# Side-chain replacements in a minibinder against a Pseudomonas RNase H family protein

Our target was an RNase H family protein from Pseudomonas: MNIENVTVFTDASFCPETKSAGGAFWARGDVERLSSSFPIHGIRQAHEAEIVTACKAILQMGDDEKIGALLRLGSRIRLVLVVDCLAVQDAFEGRMRGMAGIIKSHIDQVEALRNQHGFFLKINHVKAHKGTGSPRQWVNNWCDKEAKRQMREQRAQAVRS

Our starting minibinder was: MSDEDDEEDEEEAEGESLAGLRARLERLLAEYNRIVNNIDSDEDFYELLDIFAQMMRVDRRIERAQ

Predicted structure:
């Protein structure tokens, strides 16, 4: 039985002044695809936004009718999370000490989903470049724009209240 | 005149048929799975991004053709 790869790209946006944040993801398997964006609350640092975004992406995939059905196939599925933030990999692989409660809560929810369905999780960290190797990045551009939109909308709501 | 310029989509020379688009998607999926199963370096990551972008464009063309 062949394993189907479901690849997820994520991006986050964080405003240090207001602690407003947003996240977005784009995911695809052989046929099914999913993209979404969302606000992120209750974090204080940029790397926390990245970790929460990765977690929320996986959890939303689990809730999706089609991608979620794939994940329930368990050992026939490998979820590949591609990140340029080492903190995401460290958090999932147990190398992050002093993890904030909200971060640990999100990680625990993803681990519960994995234990429930049995799909593989592979985290591929690629070191960020200083603007070199800029291939066609429509997925990254969409994720960046959506994450920023969500952060800015949250920031605007905070000012109003 | 210029708002539907297709110079950025030279790959569309394959005729835009639904069958042609699906055949291109199959070839892209094969390359995607080869790369994703063997990511070892930054170069593999950038190849994956490029393949993903191409698949997105083909997916959108298939949606428009249906």
């Amino acid at each position: 039985m062949n394993i189907e790869n479901v690849t997820v790209f994520t991006d986050a946006s964080f405003c240090p002044e207001t602690k407003s944040a947003g996240g977005a993801f784009w995911a695809r398997g052989d046929v099914e695809r999913l993209s979404s964006s969302f606000p992120i609350h209750g974090i204080r640092q940029a790397h926390e936004a990245e970790i929460v975004t990765a977690c929320k992406a996986i959890l939303q995939m689990g809730d999706d009718e089609k991608i979620g059905a794939l994940l329930r196939l368990g050992s026939r599925i490998r979820l590949v999370l591609v990140v340029d933030c080492l903190a995401v990999q460290d958090a999932f692989e147990g190398r992050m000490r002093g993890m904030a409660g909200i971060i640990k809560s999100h990680i625990d929810q993803v681990e519960a989903l994995r234990n429930q369905h049995g799909f593989f999780l592979k985290i591929n960290h690629v070191k960020a470049h200083k603007g070199t190797g800029s291939p066609r990045q429509w997925v990254n551009n969409w994720c960046d724009k959506e994450a920023k939109r969500q952060m800015r909308e949250q920031r605007a709501q905070a000012v109003r209240s | 005149m210029s708002d539907e310029d297709d110079e950025e989509d030279e790959e569309e020379a394959e005729g835009e048929s639904l069958a042609g688009l699906r055949a291109r998607l199959e070839r892209l999926l094969a390359e995607y799975n080869r790369i994703v199963n063997n990511i070892d370096s930054d170069e593999d990551f950038y190849e994956l991004l490029d393949i993903f972008a191409q698949m997105m464009r083909v997916d959108r063309r298939i949606e428009r053709a249906q």

Every structure and outcome here came from a computed prediction, and none was measured at the bench.

1. We began with the starting design as the template, meaning the best design so far, and with the replacements Y46D, F52L and Q54E in helix 3. Tyr46 hydrogen-bonded to target His129, Phe52 lay against target Thr7, Phe9, Trp26 and Arg28, and Gln54 had no lasting partner. Once these replacements were in the sequence, predicted affinity was about unchanged, so the template stayed. Asp46 only grazed His129, while Leu52 kept Phe9 and Trp26, suggesting that a smaller hydrophobic group could serve those rings.

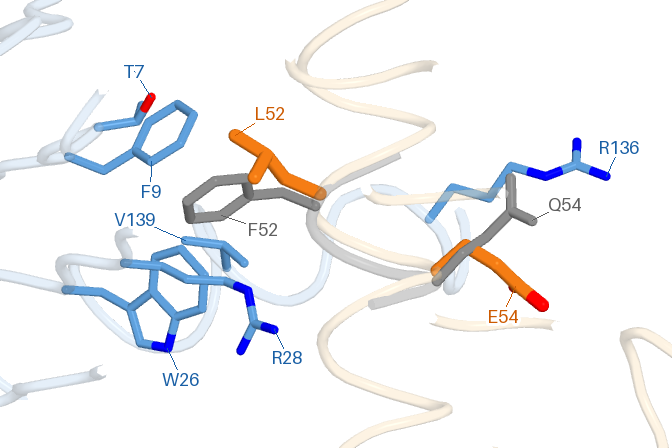
F52L and Q54E with target Thr7, Phe9, Trp26 and Arg28, showing old side chains in gray, new ones in orange and target residues in blue. These views use one predicted model apiece and draw its polar contacts as dashes; only those that persist from model to model count as bonds in the text.

2. Next came D42T and R60L. Asp42 touched target Val126 and hydrogen-bonded to His129; Arg60 brushed target Trp138. Computationally, this mutant bound comparably to the template and was not kept. The binder shifted, Thr42 lost both partners, and Leu60 settled against Trp138, so gains may have offset losses.

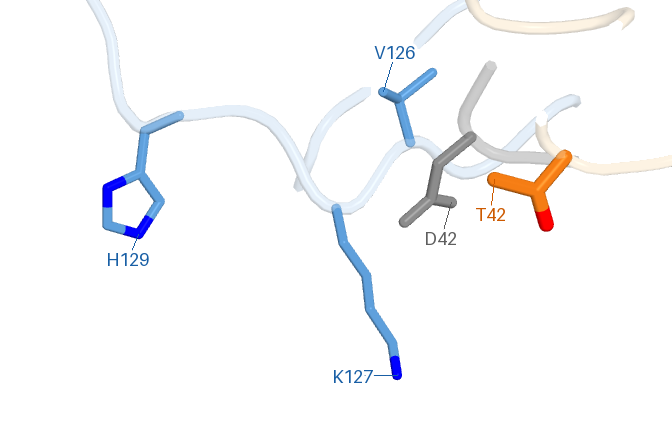
D42T with target Val126, Lys127 and His129.

3. This mutant carried L48Y, D50N and E63D. Leu48 rested on target Phe9, Asp50 grazed target Arg136, and Glu63 formed a salt bridge with target Arg33. Under these replacements, predicted affinity went up, and the mutant became the template. Tyr48 lay against target Thr7 and Val82 and hydrogen-bonded to the threonine. Asp63 kept the bridge, Asn50 had no steady partner, and binder Tyr32 and Asn33 lost some hydrogen bonds. Tyrosine's ring and hydroxyl plausibly suited this partly polar strand surface, though its effect was not isolated.

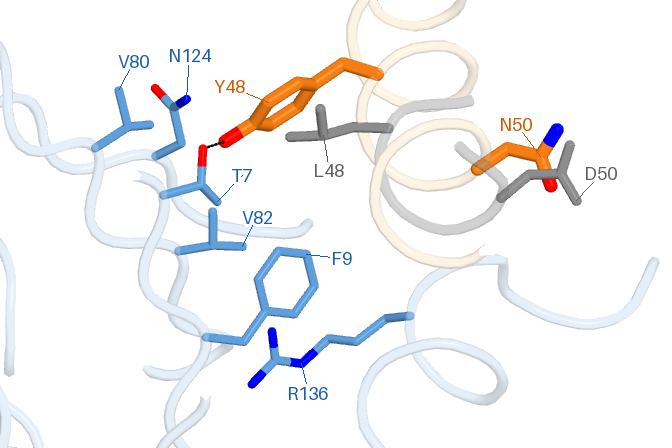
L48Y and D50N with target Thr7, Phe9, Val82 and Arg136.

4. Then came L25F, Y46F and Y48K. Leu25 skimmed target Arg28, while Tyr46 and Tyr48 hydrogen-bonded to target His129 and Thr7, respectively. Relative to the template, which we kept, the set was predicted to strongly disfavor complex formation. No reliable bound arrangement emerged, so contacts could not explain why. Putting lysine's charge beside hydrophobic target Val82 was one possible cost.

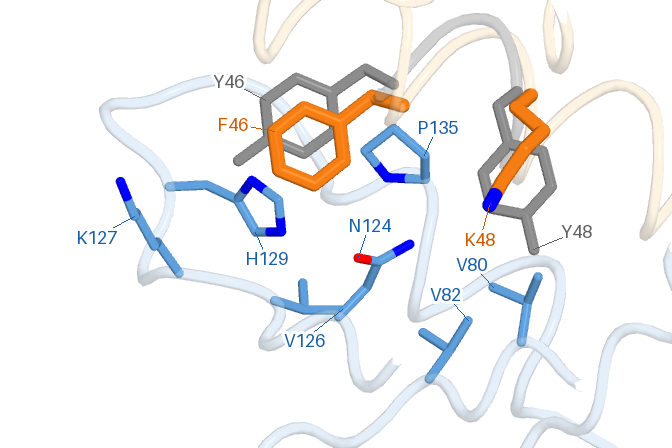
Y46F and Y48K laid onto the template's pose, with target Val80, Val82, Val126 and His129.

5. Y46F appeared again, now with N33S and L49K. Tyr46 hydrogen-bonded to target His129 and Asn33 to target Asp30, while Leu49 leaned on target Phe9. This mutant was predicted to bind far less tightly than the template and was dropped. Its placement was also uncertain. Lysine may have been costly to bury against Phe9, but Y46F, shared with the previous mutant, could not be excluded.

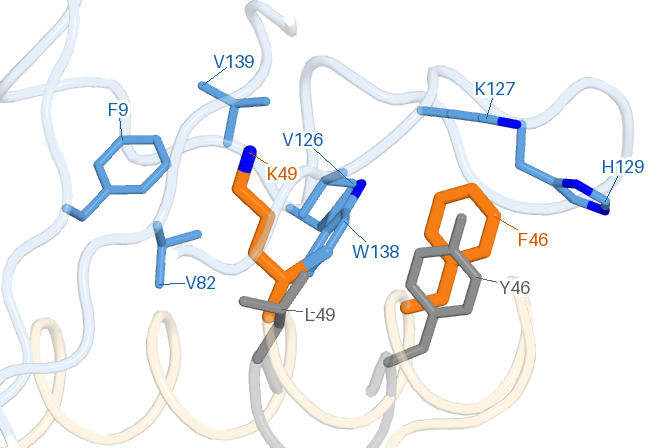
L49K and Y46F with target Phe9, Val82, Val126 and His129.

6. A53G and M56A shortened side chains in helix 3. Ala53 lightly touched target Val139, and Met56 lay on target Trp26. With both in the sequence, predicted affinity was higher, giving us a new template. Gly53 still grazed Val139, Ala56 met target Trp26 and Trp138, and binder Arg60 now rested on Trp138 too. Together, the smaller residues may have let the helix fit more snugly against these bulky rings.

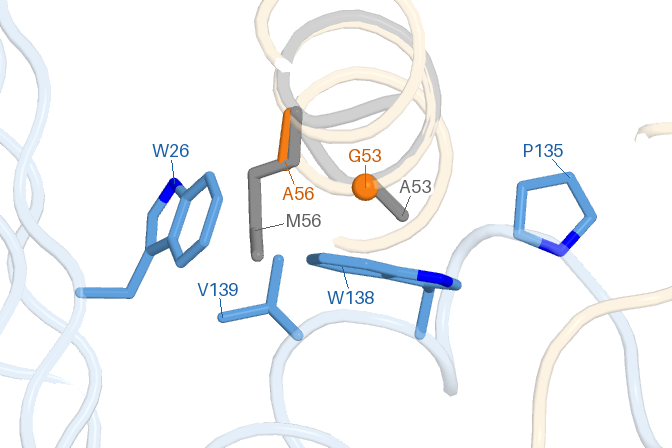
M56A and A53G with target Trp26, Pro135, Trp138 and Val139.

7. The next replacements were E4H, M55I and R57H. Glu4 and Met55 had no steady partners in this template, whereas Arg57 lay along target Trp138. In the computation, the mutant compared unfavorably with the template, which stayed. Ile55 reached target Arg28, but His57 scarcely met Trp138, and binder Asp59 lost its salt bridge to target Arg33. Histidine perhaps lacked the reach to cover the tryptophan.

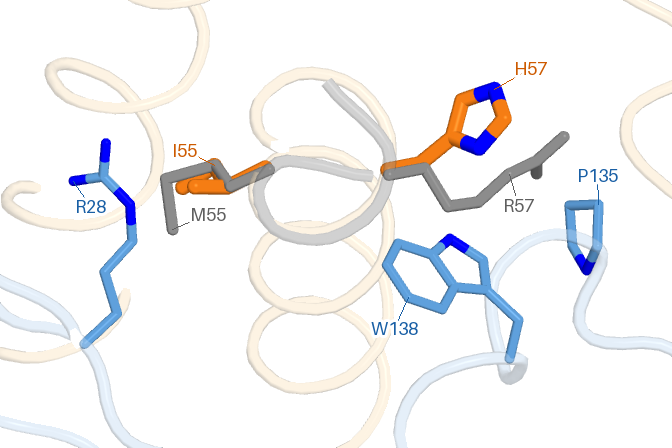
R57H and M55I with target Arg28, Pro135 and Trp138.

8. We moved to E7V, Y46E and R57M. Binder Glu7 had no regular contact, Tyr46 by now only skimmed target Lys127 and Ala128, and Arg57 lay along target Trp138. Under this set, modelled affinity rose, and the mutant became the template. Glu46 touched target Lys130 and formed a salt bridge with Arg136, Met57 covered target Pro135 and Trp138, and Val7 remained free. An acid beside basic residues and a flexible nonpolar chain against rings both made chemical sense, so either or both may have helped.

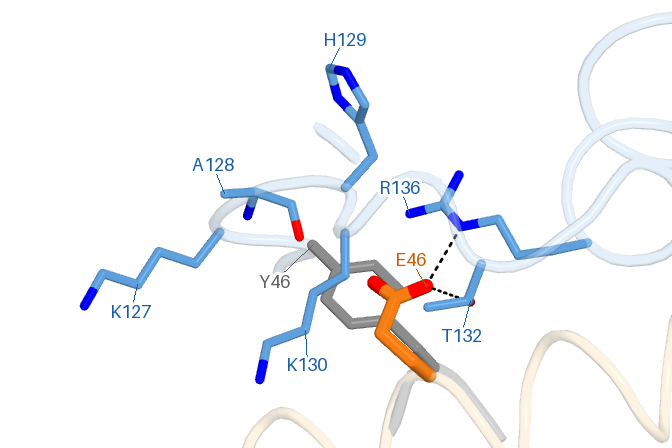
Y46E with target Lys127, Ala128, Lys130 and Arg136.

9. Another mutant combined L29T, N37Q and Q54A. In helix 2, Leu29 touched target Asp30 and Asn37 hydrogen-bonded to target Asn5 and Arg78; in helix 3, Gln54 met target Pro135. Relative to the template, the replacements seemed to disfavor the modelled complex and were discarded. Thr29 and Ala54 kept their partners, but Gln37 lost its bonds, possibly because the longer chain misplaced the amide.

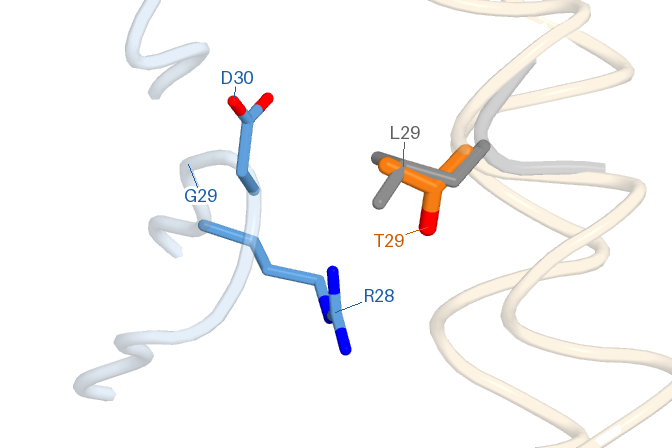
L29T with target Arg28, Gly29 and Asp30.

10. E8K, Y32H and F52Y followed. Glu8 hydrogen-bonded to target Trp138, Tyr32 bonded to target Thr7 and the Asn5 backbone, and Phe52 covered the patch around target Phe9 and Trp26. This mutant was expected to bind less tightly than the template, which stood. Tyr52 added hydrogen bonds to the target's backbone, but Lys8 lost contact and His32 merely brushed target Asp30. Those losses, with other bonds missing along helix 2, probably outweighed the gain.

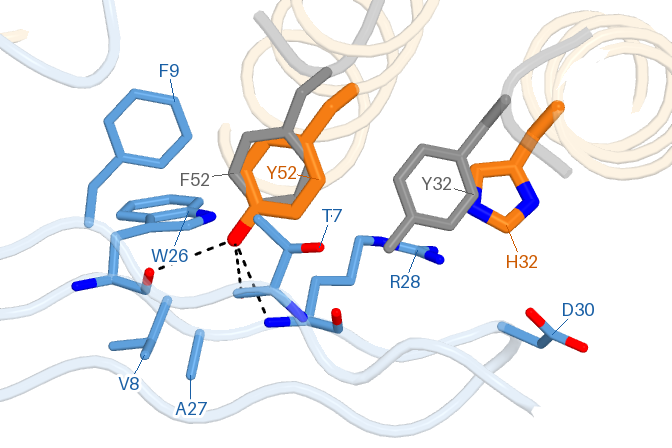
F52Y and Y32H with target Thr7, Phe9, Trp26, Arg28 and Asp30.

11. Next were G53L and D59N. Gly53 grazed target Pro135 and Val139, and Asp59 formed salt bridges with target Arg28 and Arg33. Once both replacements were in, predicted affinity was much lower, and we retained the template. There was no dependable structure to inspect. Leucine might have crowded a close approach, and the neutral amide would have given up the charge pairing.

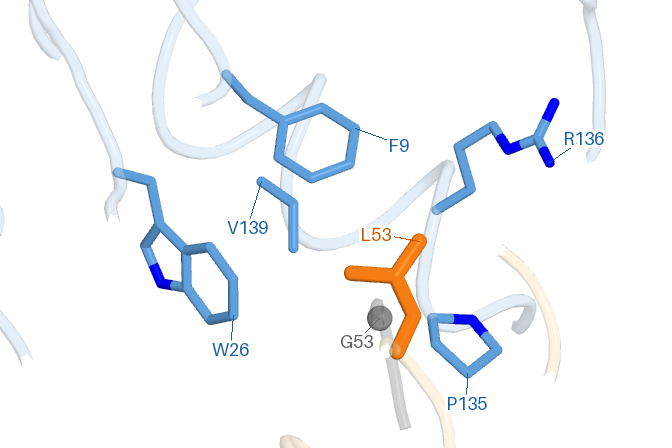
G53L with target Phe9, Trp26, Pro135 and Val139.

12. This mutant brought D5E, L49I and F52N. Binder Asp5 made a backbone hydrogen bond with target Lys145, Leu49 touched target Phe9 and Arg136, and Phe52 spanned target Thr7, Phe9, Trp26, Arg28 and Val139. Computationally, it bound much like the template, which remained. Glu5 disengaged, Ile49 met target Phe9 and Val126, and Asn52 retained Thr7, Phe9 and Trp26. Binder position 52 apparently did not require a ring.

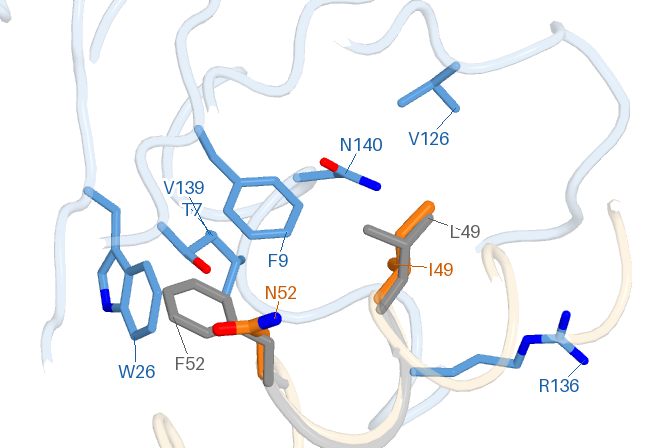
F52N and L49I with target Thr7, Phe9, Trp26 and Val126.

13. F52L returned alongside L29K. Phe52 covered that same patch, and Leu29 rested against target Asp30. Under this pair, predicted affinity fell sharply, so neither was kept. The binder shifted, Lys29 sat near the like charge of target Arg28, Leu52 touched only target Thr7, and binder Tyr32 lost that threonine. Since F52L had been tolerated in an earlier background, repulsion at Lys29 seemed the likelier cause.

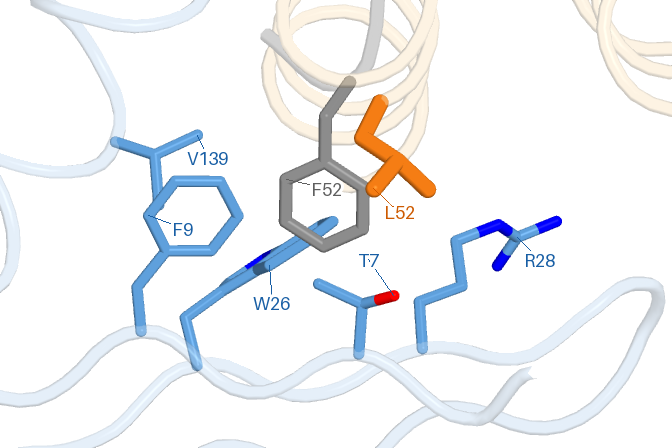
F52L with target Thr7, Phe9, Trp26, Arg28 and Val139.

14. Then we had E11V, L29M and N37A. Glu11 had no lasting partner, Leu29 touched target Asp30, and Asn37 bonded to target Asn5 and Arg78. Relative to the template, these were predicted to greatly disfavor complex formation and were set aside. Val11 stayed free and Met29 kept Asp30, but Ala37 lost both partners. As with N37Q, the missing hydrogen bonds offered a plausible, unproven explanation.

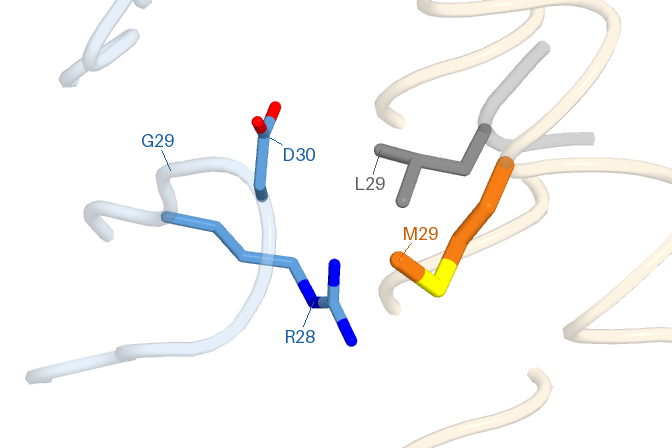
L29M with target Arg28, Gly29 and Asp30.

15. E11R, L29F and F45E came together. Glu11 was unengaged, Leu29 met target Asp30, and Phe45 lay over target Asn124 and Val126. This mutant was predicted to hold the target less tightly than the template and was not adopted. Arg11 stayed free, Phe29 added target Gly29, and Glu45 kept only Val126. Binder Tyr48 switched its hydrogen bond from target Thr7 to Asn124. A carboxylate was probably a poorer neighbor for valine than a ring had been.

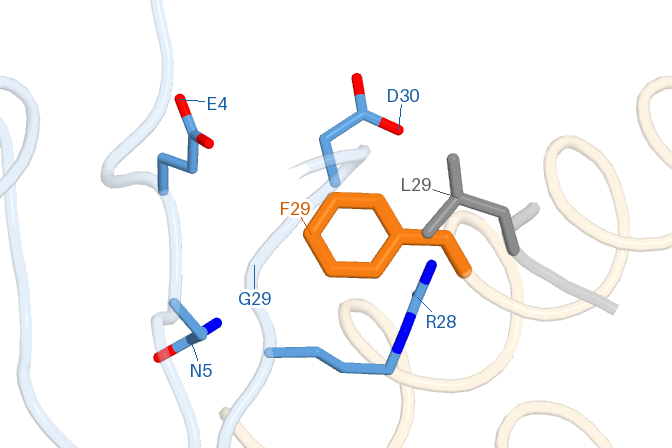
L29F with target Asn5, Arg28, Gly29 and Asp30.

16. We turned to E11S, E46I and A56D. Glu11 had no partner, Glu46 paired with target Arg136, and Ala56 nestled against target Trp26 and Trp138. With these in the sequence, expected affinity was far lower, and the template stayed. No trustworthy complex emerged, leaving us to infer that removing the salt bridge, or pressing a charge against the tryptophans, was costly.

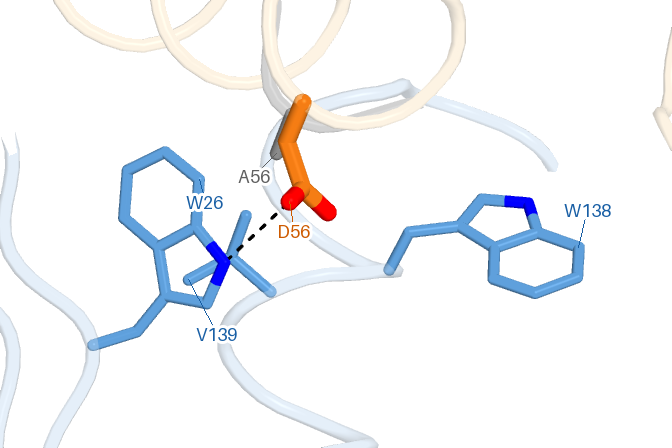
A56D with target Trp26, Trp138 and Val139.

The best design was therefore mutant 8, which was predicted to bind far better than the start. It carried L48Y, D50N and E63D from mutant 3, A53G and M56A from mutant 6, and its own E7V, Y46E and R57M.

Its sequence was: MSDEDDVEDEEEAEGESLAGLRARLERLLAEYNRIVNNIDSDEDFEEYLNIFGQMAMVDRRIDRAQ

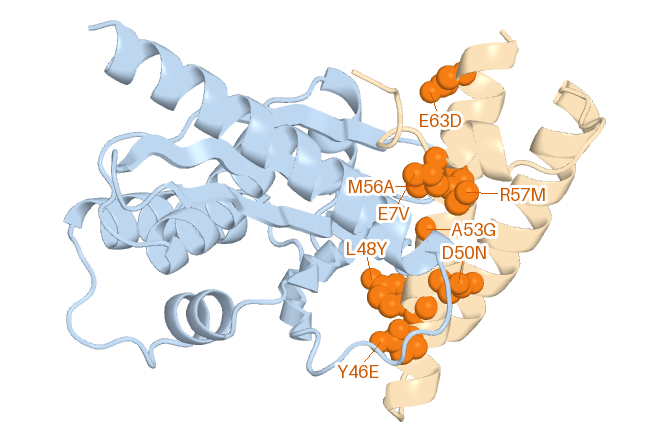
The final complex, with the target in pale blue, the binder in pale orange and side chains that differ from the start as orange spheres.

So what did this target want? Replacements always came in groups, so each preference remained an inference. Along binder helix 3, the predictions favored a largely hydrophobic center: Phe45 on target Val126, Tyr48 on target Thr7 and Val82, and leucine or isoleucine at 49 on target Phe9. Phe52 contacted the target broadly, although leucine and asparagine were tolerated in some combinations. Small residues were favored at 53 and 56, with methionine at 57 against target Pro135 and Trp138.

Around that center, the predictions favored acids facing the target's arginines: binder position 46 with Arg136, 59 with Arg28 and Arg33, and 63 with Arg33. On binder helix 2, they favored keeping Leu29, along with Tyr32 and Asn37 for their hydrogen bonds to target Asn5, Thr7 and Arg78. They argued against designs with lysine at binder positions 29, 48 or 49, acids at 45 or 56, bulk at 53, or the loss of those hydrogen bonds and salt bridges.